The starting design is a 79-residue minibinder that lays three helices against the CG16985 protein from Sophophora, or possibly one domain of it. All structures here are computed, and every effect on binding is judged from those models rather than measured.

Target sequence: MAAKKLGMDFVKQMSEYASGSNGFDRVLKMIKITGGGDGRAIGEFTVANEHLNRQGTLHGGLTATIVDNCTTYALMSKGSHPGVTANLNVSYIAAAKPGELIEIDCNTVRAGKKMAYLDCILRRKSDGKIIAKGGQVKYIQFDKEKLDF

Starting design: LEEEIERAKSLLRKLRRIAESREELKESATVFLRYALQDFTNIQKAAASKGMSEEEAKEDIRRLAKSLEAFIKREAKKR

Predicted structure:
Amino acid sequence: MAAKKLGMDFVKQMSEYASGSNGFDRVLKMIKITGGGDGRAIGEFTVANEHLNRQGTLHGGLTATIVDNCTTYALMSKGSHPGVTANLNVSYIAAAKPGELIEIDCNTVRAGKKMAYLDCILRRKSDGKIIAKGGQVKYIQFDKEKLDF
Amino acid sequence: LEEEIERAKSLLRKLRRIAESREELKESATVFLRYALQDFTNIQKAAASKGMSEEEAKEDIRRLAKSLEAFIKREAKKR
Repeated sequence: MAAKKLGMDFVKQMSEYASGSNGFDRVLKMIKITGGGDGRAIGEFTVANEHLNRQGTLHGGLTATIVDNCTTYALMSKGSHPGVTANLNVSYIAAAKPGELIEIDCNTVRAGKKMAYLDCILRRKSDGKIIAKGGQVKYIQFDKEKLDF
Repeated sequence: LEEEIERAKSLLRKLRRIAESREELKESATVFLRYALQDFTNIQKAAASKGMSEEEAKEDIRRLAKSLEAFIKREAKKR
């Protein structure tokens, strides 16, 4: 009998849990997970007014937060520790405007013993144009969980 | 807040038992346990340092508990 994989439902659970908190991650409530598992996370959102920079396009900081969180969901779906960020990178390639539907596609490039390497592409769904490319390097070497209770 | 913390602890212990008891559930339960335990610890630290109000901490712990319950229930059905 094949073992159960960490699939899209797992990725969706992580996304919903994180964005439902009262903390900073609540800025990502608009993201809907549409696919993923086994090292991948695929989601989408429509650009709304609260997502904009002062020039009226998708805020670069919000894009970086999306890369940070969604690559981590991808990593966790490989069975990995969520880790801590060692590097977060984003290249901003095109502006995204209110009303545009953006697809987020994150992949685990490599999950080693100590370090994980993750990438992410944001694309406008209407024409497939890349909005941003990013990635993250995470330190993932952690001891077994201990419950002190 | 203490009541919410005690409930979350109970559910975290249950998730740990699941992670240790069944090979087919071990990976998903372990990954969620790691994430949930990290968040549980961080919420309590934020409340203690006044970086989060007691009411915000109660709400976040309740949400954690609901997520633990849902995860445990869902994994039990995937047998």

Binder helix 2 forms the centre of the interface. Its V31, F32 and Y35 cover a largely hydrophobic surface made of target L6, F10, M14, Y17 and M76, while its D39 hydrogen-bonds to target Y17 and its R34 forms a salt bridge with target E145. Helix 1 rests against L147 and F149 in the target's C-terminal tail, and helix 3 runs past target F10, Q13 and Y17 and the loop holding G20 and N22. Each variant carries binder mutations and is compared with the baseline, the best design up to that point.

## Variant 1: F71S

F71S, in helix 3, leaves predicted affinity about the same. The phenylalanine lies against target F10, whereas the small serine only grazes target Q13. This aromatic pairing appears dispensable, and the starting design remains the baseline.

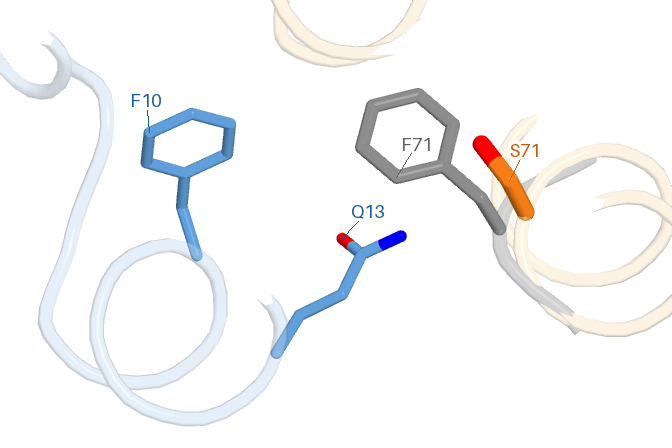
F71S beside target F10 and Q13, with the old side chain in gray, the new one in orange and target residues in blue. The close-ups each come from a single predicted structure, whose polar contacts are dashed; the text follows the consensus of the predictions, so the two can differ.

## Variant 2: R34E

The charge reversal R34E, in helix 2, ranks level with the baseline and is not kept. Arginine hydrogen-bonds to the backbone of target G79, leans on H81 and pairs with E145. Glutamate exchanges these for contact with target K144, whose positive charge may offer some compensation.

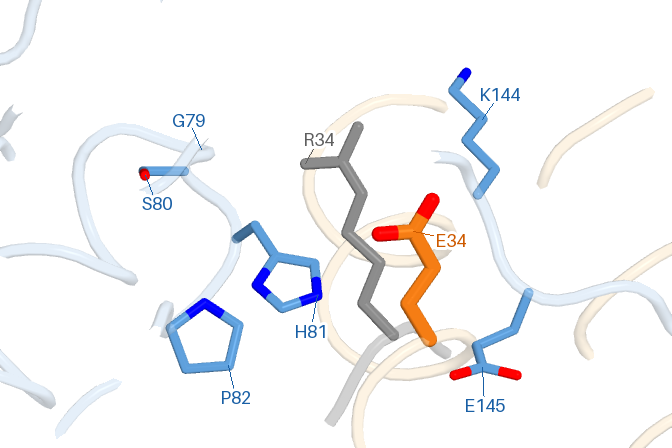
R34E with target G79, H81, K144 and E145.

## Variant 3: R16W

With R16W, in helix 1, the modelled interaction is essentially unchanged. Arginine touches target L147, and the broad tryptophan ring extends this to E145 and K146. Meanwhile binder E27 leaves target G79 and binder L37 leaves target F149, so gains and losses may cancel. R16 stays.

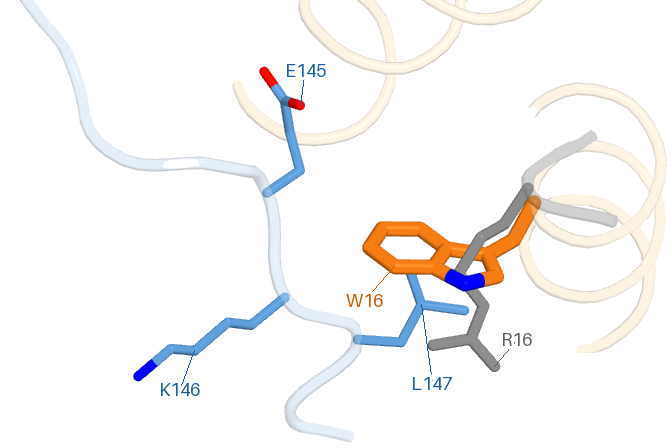
R16W beside target E145, K146 and L147.

## Variant 4: R74E

R74E, in helix 3, has no clear effect on predicted affinity and is set aside. The arginine's hydrogen bond to target Q13 gives way to a glancing contact. Elsewhere, binder F32 gains target Y17 and binder F71 gains target Q13, while binder E27 loses target G79.

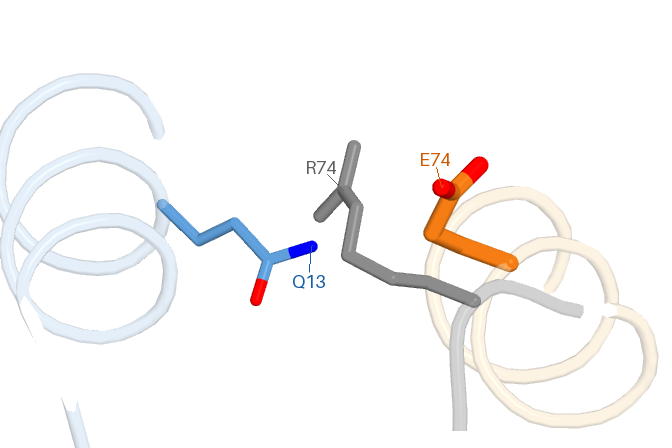
R74E and target Q13.

## Variant 5: Q38A and R74S

Together, Q38A in helix 2 and R74S in helix 3 rank about the same as the baseline. Position 38 has no steady target contact before or after. Serine gives up the hydrogen bond to target Q13, as glutamate does, suggesting that this bond contributes little. Neither mutation is retained.

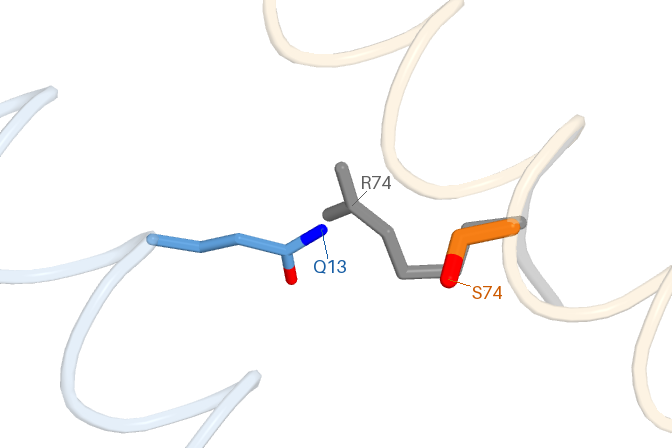
R74S and target Q13.

## Variant 6: E27L

Predicted affinity increases with E27L, in helix 2. Glutamate touches target G79, and leucine holds that contact while also reaching target L6. A nonpolar side chain plausibly suits the space between a leucine and a glycine better than a carboxylate, which is costly to shield from water. Binder F32 also gains target Y17, and binder R34 gains target P82. This variant becomes the baseline.

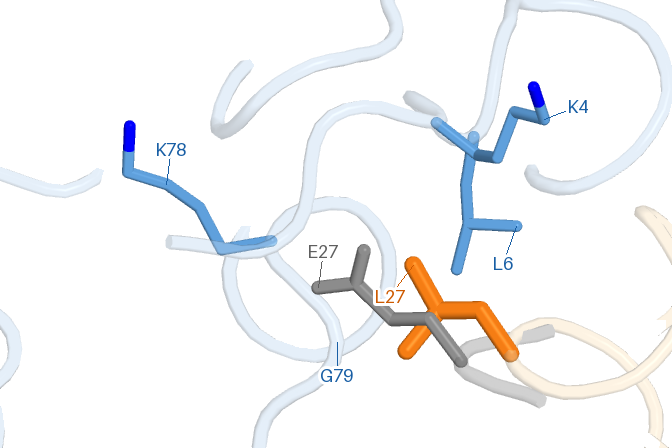
E27L among target K4, L6, K78 and G79.

## Variant 7: R34E

On the baseline carrying L27, R34E ranks worse and is dropped. The hydrogen bond to target G79, the salt bridge with E145 and the contact with P82 disappear, and glutamate merely brushes target H81 and K144. Its looser approach to K144 than in variant 2 may leave those losses uncompensated.

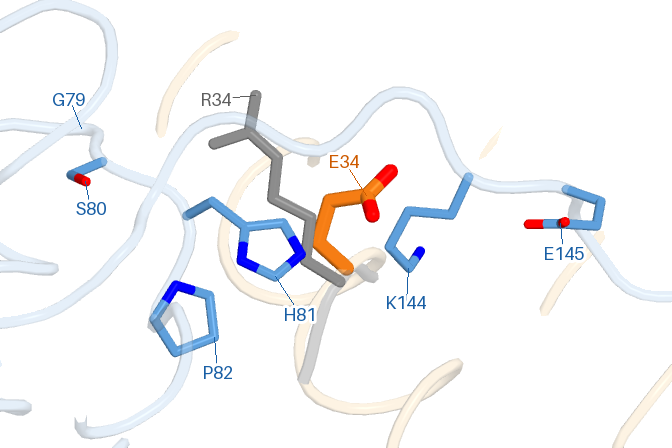
R34E with target G79, H81, P82, K144 and E145.

## Variant 8: L27H

L27H makes the modelled interaction much weaker. Leucine sits against target L6 and G79, but histidine only skims target A3, K4 and L6. Further along helix 2, binder S28, F32 and R34 lose target F10, Y17 and P82, respectively. The more polar, rigid ring seems to fit poorly and disturb the seating of the helix. L27 is retained.

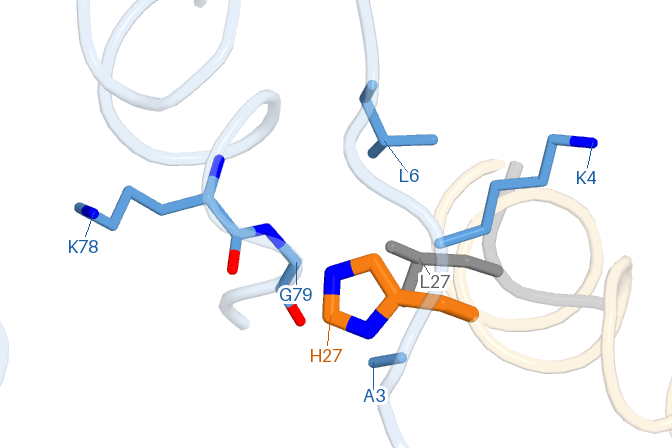
L27H among target A3, K4, L6 and G79.

## Variant 9: R16L

R16L makes little difference to predicted affinity and is not adopted. Leucine rests on target L147 just as arginine does, which suggests that this contact depends on the side chain's hydrocarbon portion and needs no charge.

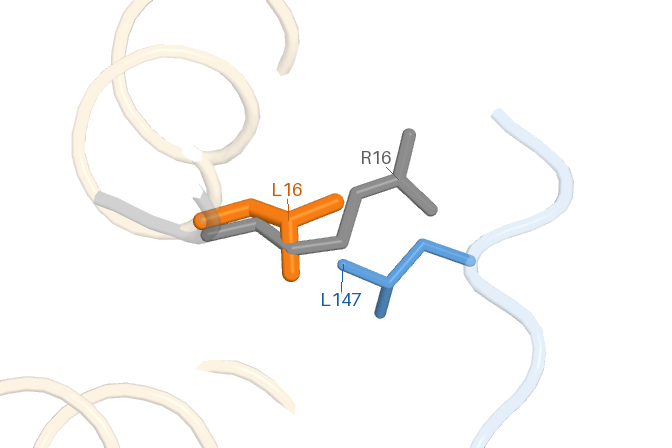
R16L beside target L147.

## Variant 10: E24D and S28W

The modelled interaction gets stronger with E24D, in the loop before helix 2, and S28W, within that helix. Serine touches only target F10, whereas tryptophan spreads across target L6, D9, F10 and Q13 and hydrogen-bonds to Q13. An indole offers both a broad nonpolar face and a hydrogen-bond donor. At position 24, glutamate grazes target K4 and aspartate has no steady contact. Although tryptophan makes the more visible change, the two effects are not separated. Both mutations enter the baseline.

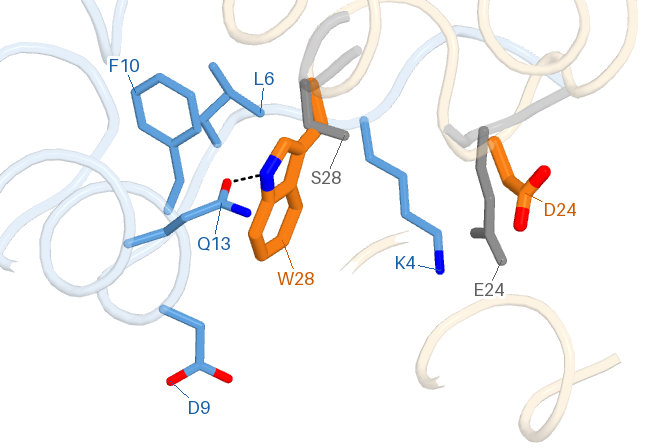
S28W and E24D with target K4, L6, D9, F10 and Q13.

## Variant 11: L64I

L64I, in helix 3, ranks better and is carried forward. Both side chains make only marginal contact with target Y17, so direct contacts do not explain the result. Binder Y35 regains a contact with target M14 that lapses in variant 10, perhaps because the β-branched isoleucine adjusts how the binder's helices fit together.

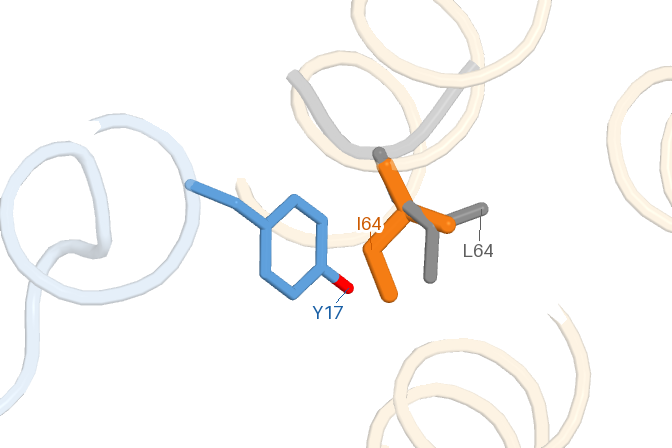
L64I near target Y17.

## Variant 12: Y35R and R63H

Combining Y35R in helix 2 with R63H in helix 3 increases predicted affinity. Arginine at 35 gives up target M14 but keeps Y17, M76 and P82, its long chain apparently standing in for the ring. At 63, a hydrogen bond to the backbone of target G20 is replaced by one to the backbone of Y17, and histidine nestles against Y17, G20 and S21.

New hydrogen bonds also join binder Q38 to the backbone of target G83 and binder E59 to target N22, while those from binder R34 to target S80 and binder D60 to target N22 are lost. Neither mutation can be credited alone, and both join the baseline.

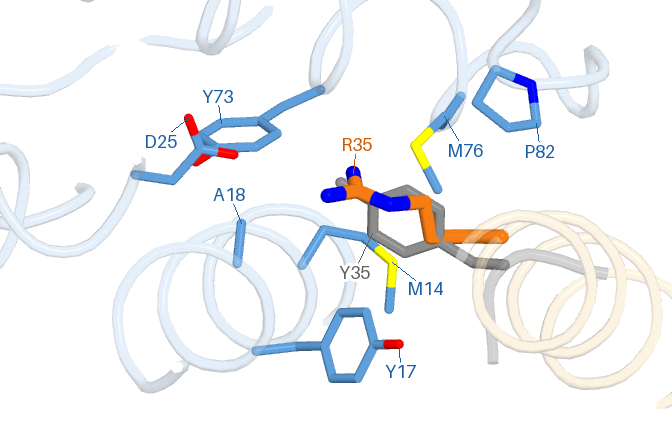
Y35R among target M14, Y17, M76 and P82.

## Variant 13: R34E and R79Q

R34E paired with R79Q, at the binder's C-terminus, ranks about even with the baseline. Glutamate keeps contact with target H81 but loses the bonds to G79 and E145, and binder position 79 has no steady target contact in either form. The pair is not kept.

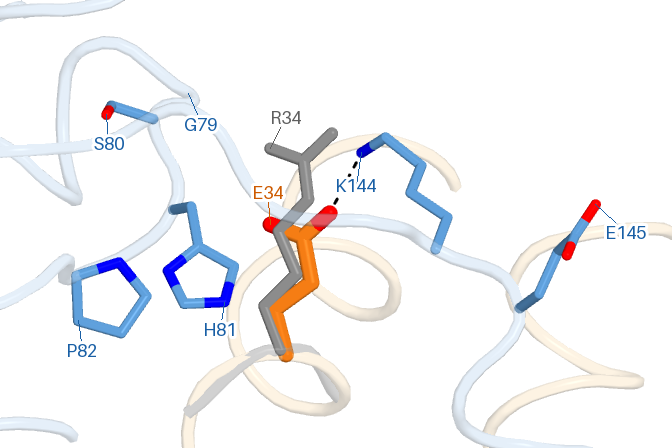
R34E with target G79, H81 and E145.

## Variant 14: R34E and I43T

Predicted affinity holds steady when R34E is combined with I43T, in helix 2. Again only target H81 remains of the arginine's partners, and neither isoleucine nor threonine at 43 engages the target consistently. The baseline is unchanged.

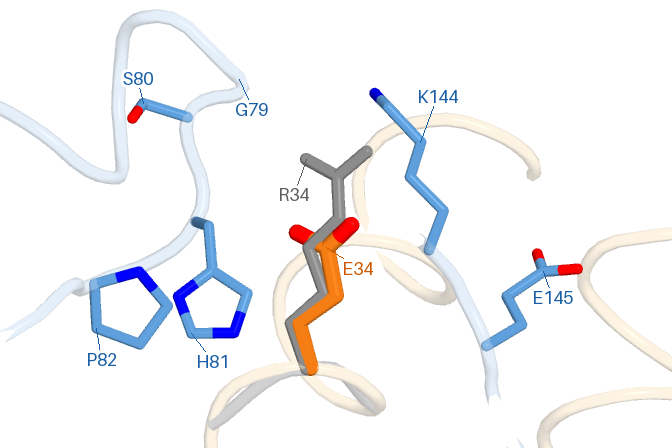
R34E beside target G79, H81, P82 and E145.

## Variant 15: E23P and R79Q

The loop mutations E23P and R79Q leave the modelled interaction much as it is, and neither is retained. Glutamate at 23 lightly touches target M1 through K4, and proline is similarly loose against M1 and A3. Binder position 79 again has no steady partner, so there seems little to gain or lose.

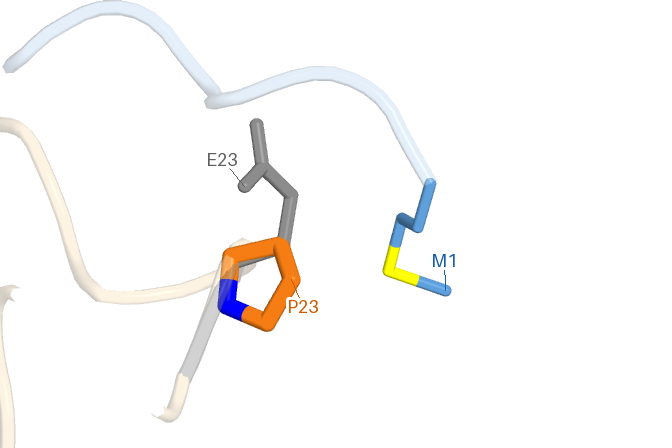
E23P near target M1.

## Variant 16: R16Y

R16Y ranks alongside the baseline and is set aside. Tyrosine preserves the contact with target L147, while binder H63 gains a hydrogen bond to the backbone of target S21 and binder L27 loses target G79. Arginine, tryptophan, leucine and tyrosine all reach L147, with no clear preference among them.

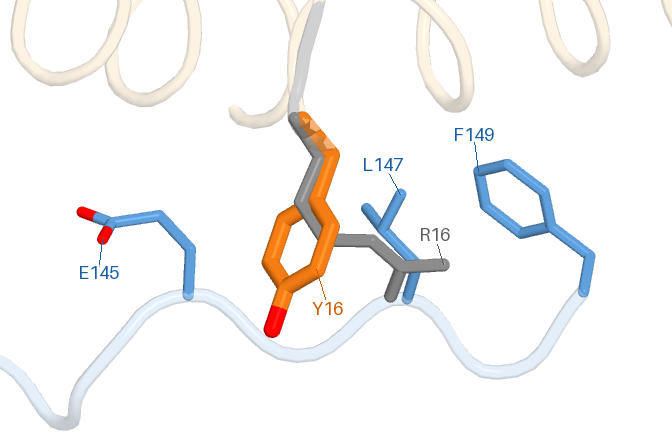
R16Y with target E145, L147 and F149.

## Variant 17: W28S and H63Y

W28S with H63Y produces no clear change in predicted affinity. Serine keeps only target F10 from the tryptophan's broad footprint. Tyrosine at 63 preserves the histidine's contacts and adds a hydrogen bond to the backbone of target E16. Either a gain at 63 offsets a loss at 28, or tryptophan matters less than its contacts suggest. W28 and H63 stay.

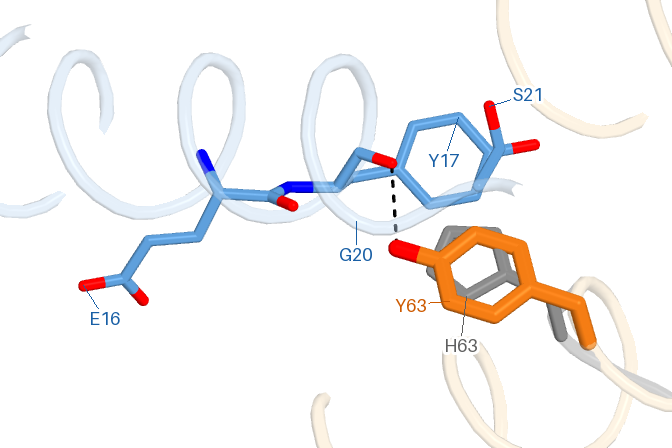
H63Y beside target E16, Y17, G20 and S21.

## Variant 18: R34E

Alone on the present baseline, R34E ranks about the same and is not adopted. Contact with target H81 survives, the bonds to G79 and E145 go, and binder H63 gains a hydrogen bond to the backbone of target S21. With variants 13 and 14, this suggests that the cost seen in variant 7 depends on the surrounding interface.

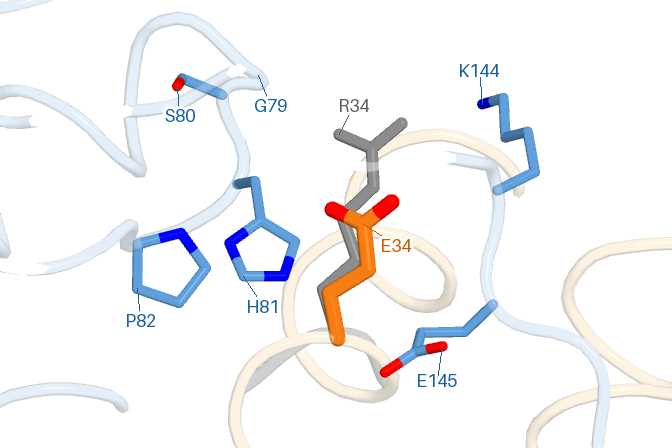
R34E with target G79, S80, H81 and E145.

## Variant 19: D24T

Predicted affinity decreases sharply with D24T, which is discarded. In this baseline, aspartate lies against target M1, and its backbone hydrogen-bonds to the backbone of target K4. Threonine retains only a faint contact with K4. Because the lost bond involves main-chain atoms, the likely cause is a change in loop shape, with aspartate supporting a conformation that β-branched threonine disfavors. E24D may therefore have contributed in variant 10.

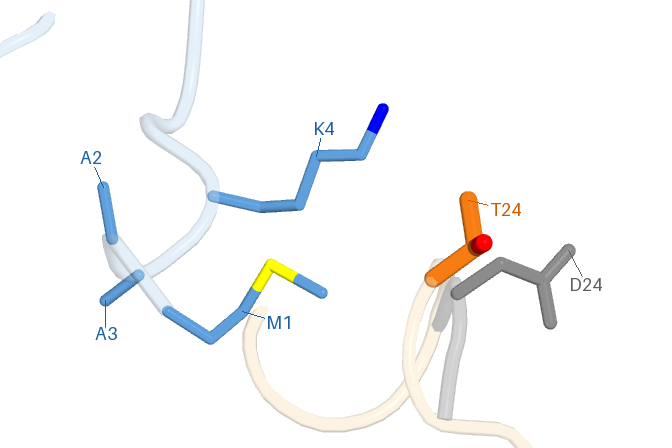
D24T beside target M1, A2, A3 and K4.

## The resulting design and its interface

The best design overall is variant 12, which carries E24D, E27L, S28W, Y35R, R63H and L64I. It ranks far better than the start, and its interface is predicted with confidence.

Final design: LEEEIERAKSLLRKLRRIAESREDLKLWATVFLRRALQDFTNIQKAAASKGMSEEEAKEDIRHIAKSLEAFIKREAKKR

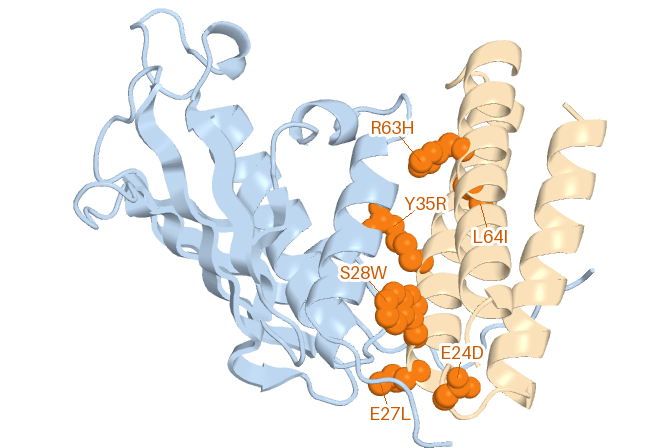
The final complex, with the target in pale blue, the binder in pale orange and side chains that differ from the start as orange spheres.

The predictions favor a central helix that covers the target's hydrophobic surface, with leucine at binder position 27 against target L6 and G79, and binder V31 and F32 over target F10, M14, Y17 and M76. Target Y17 is surrounded by binder F32, R35, D39, H63, I64 and S67. Here isoleucine is preferred to leucine at 64, and R35 and H63 are favored as a pair. Tryptophan fits at 28, although its separate value is uncertain. Binder K9, L12, R13, L37 and F40 enclose target F149, but like V31, F32, D39 and S67 they are untested by mutation.

Binder positions 16, 23, 71 and 74 tolerate the replacements tried, and arginine at 34 is preferred to glutamate in only one background. The changes most clearly to avoid lie near the target's N-terminus, namely histidine at binder position 27 and threonine at 24. There the predictions favor an aliphatic side chain at 27, preceded by a loop with aspartate at 24 that can pair with the target's backbone.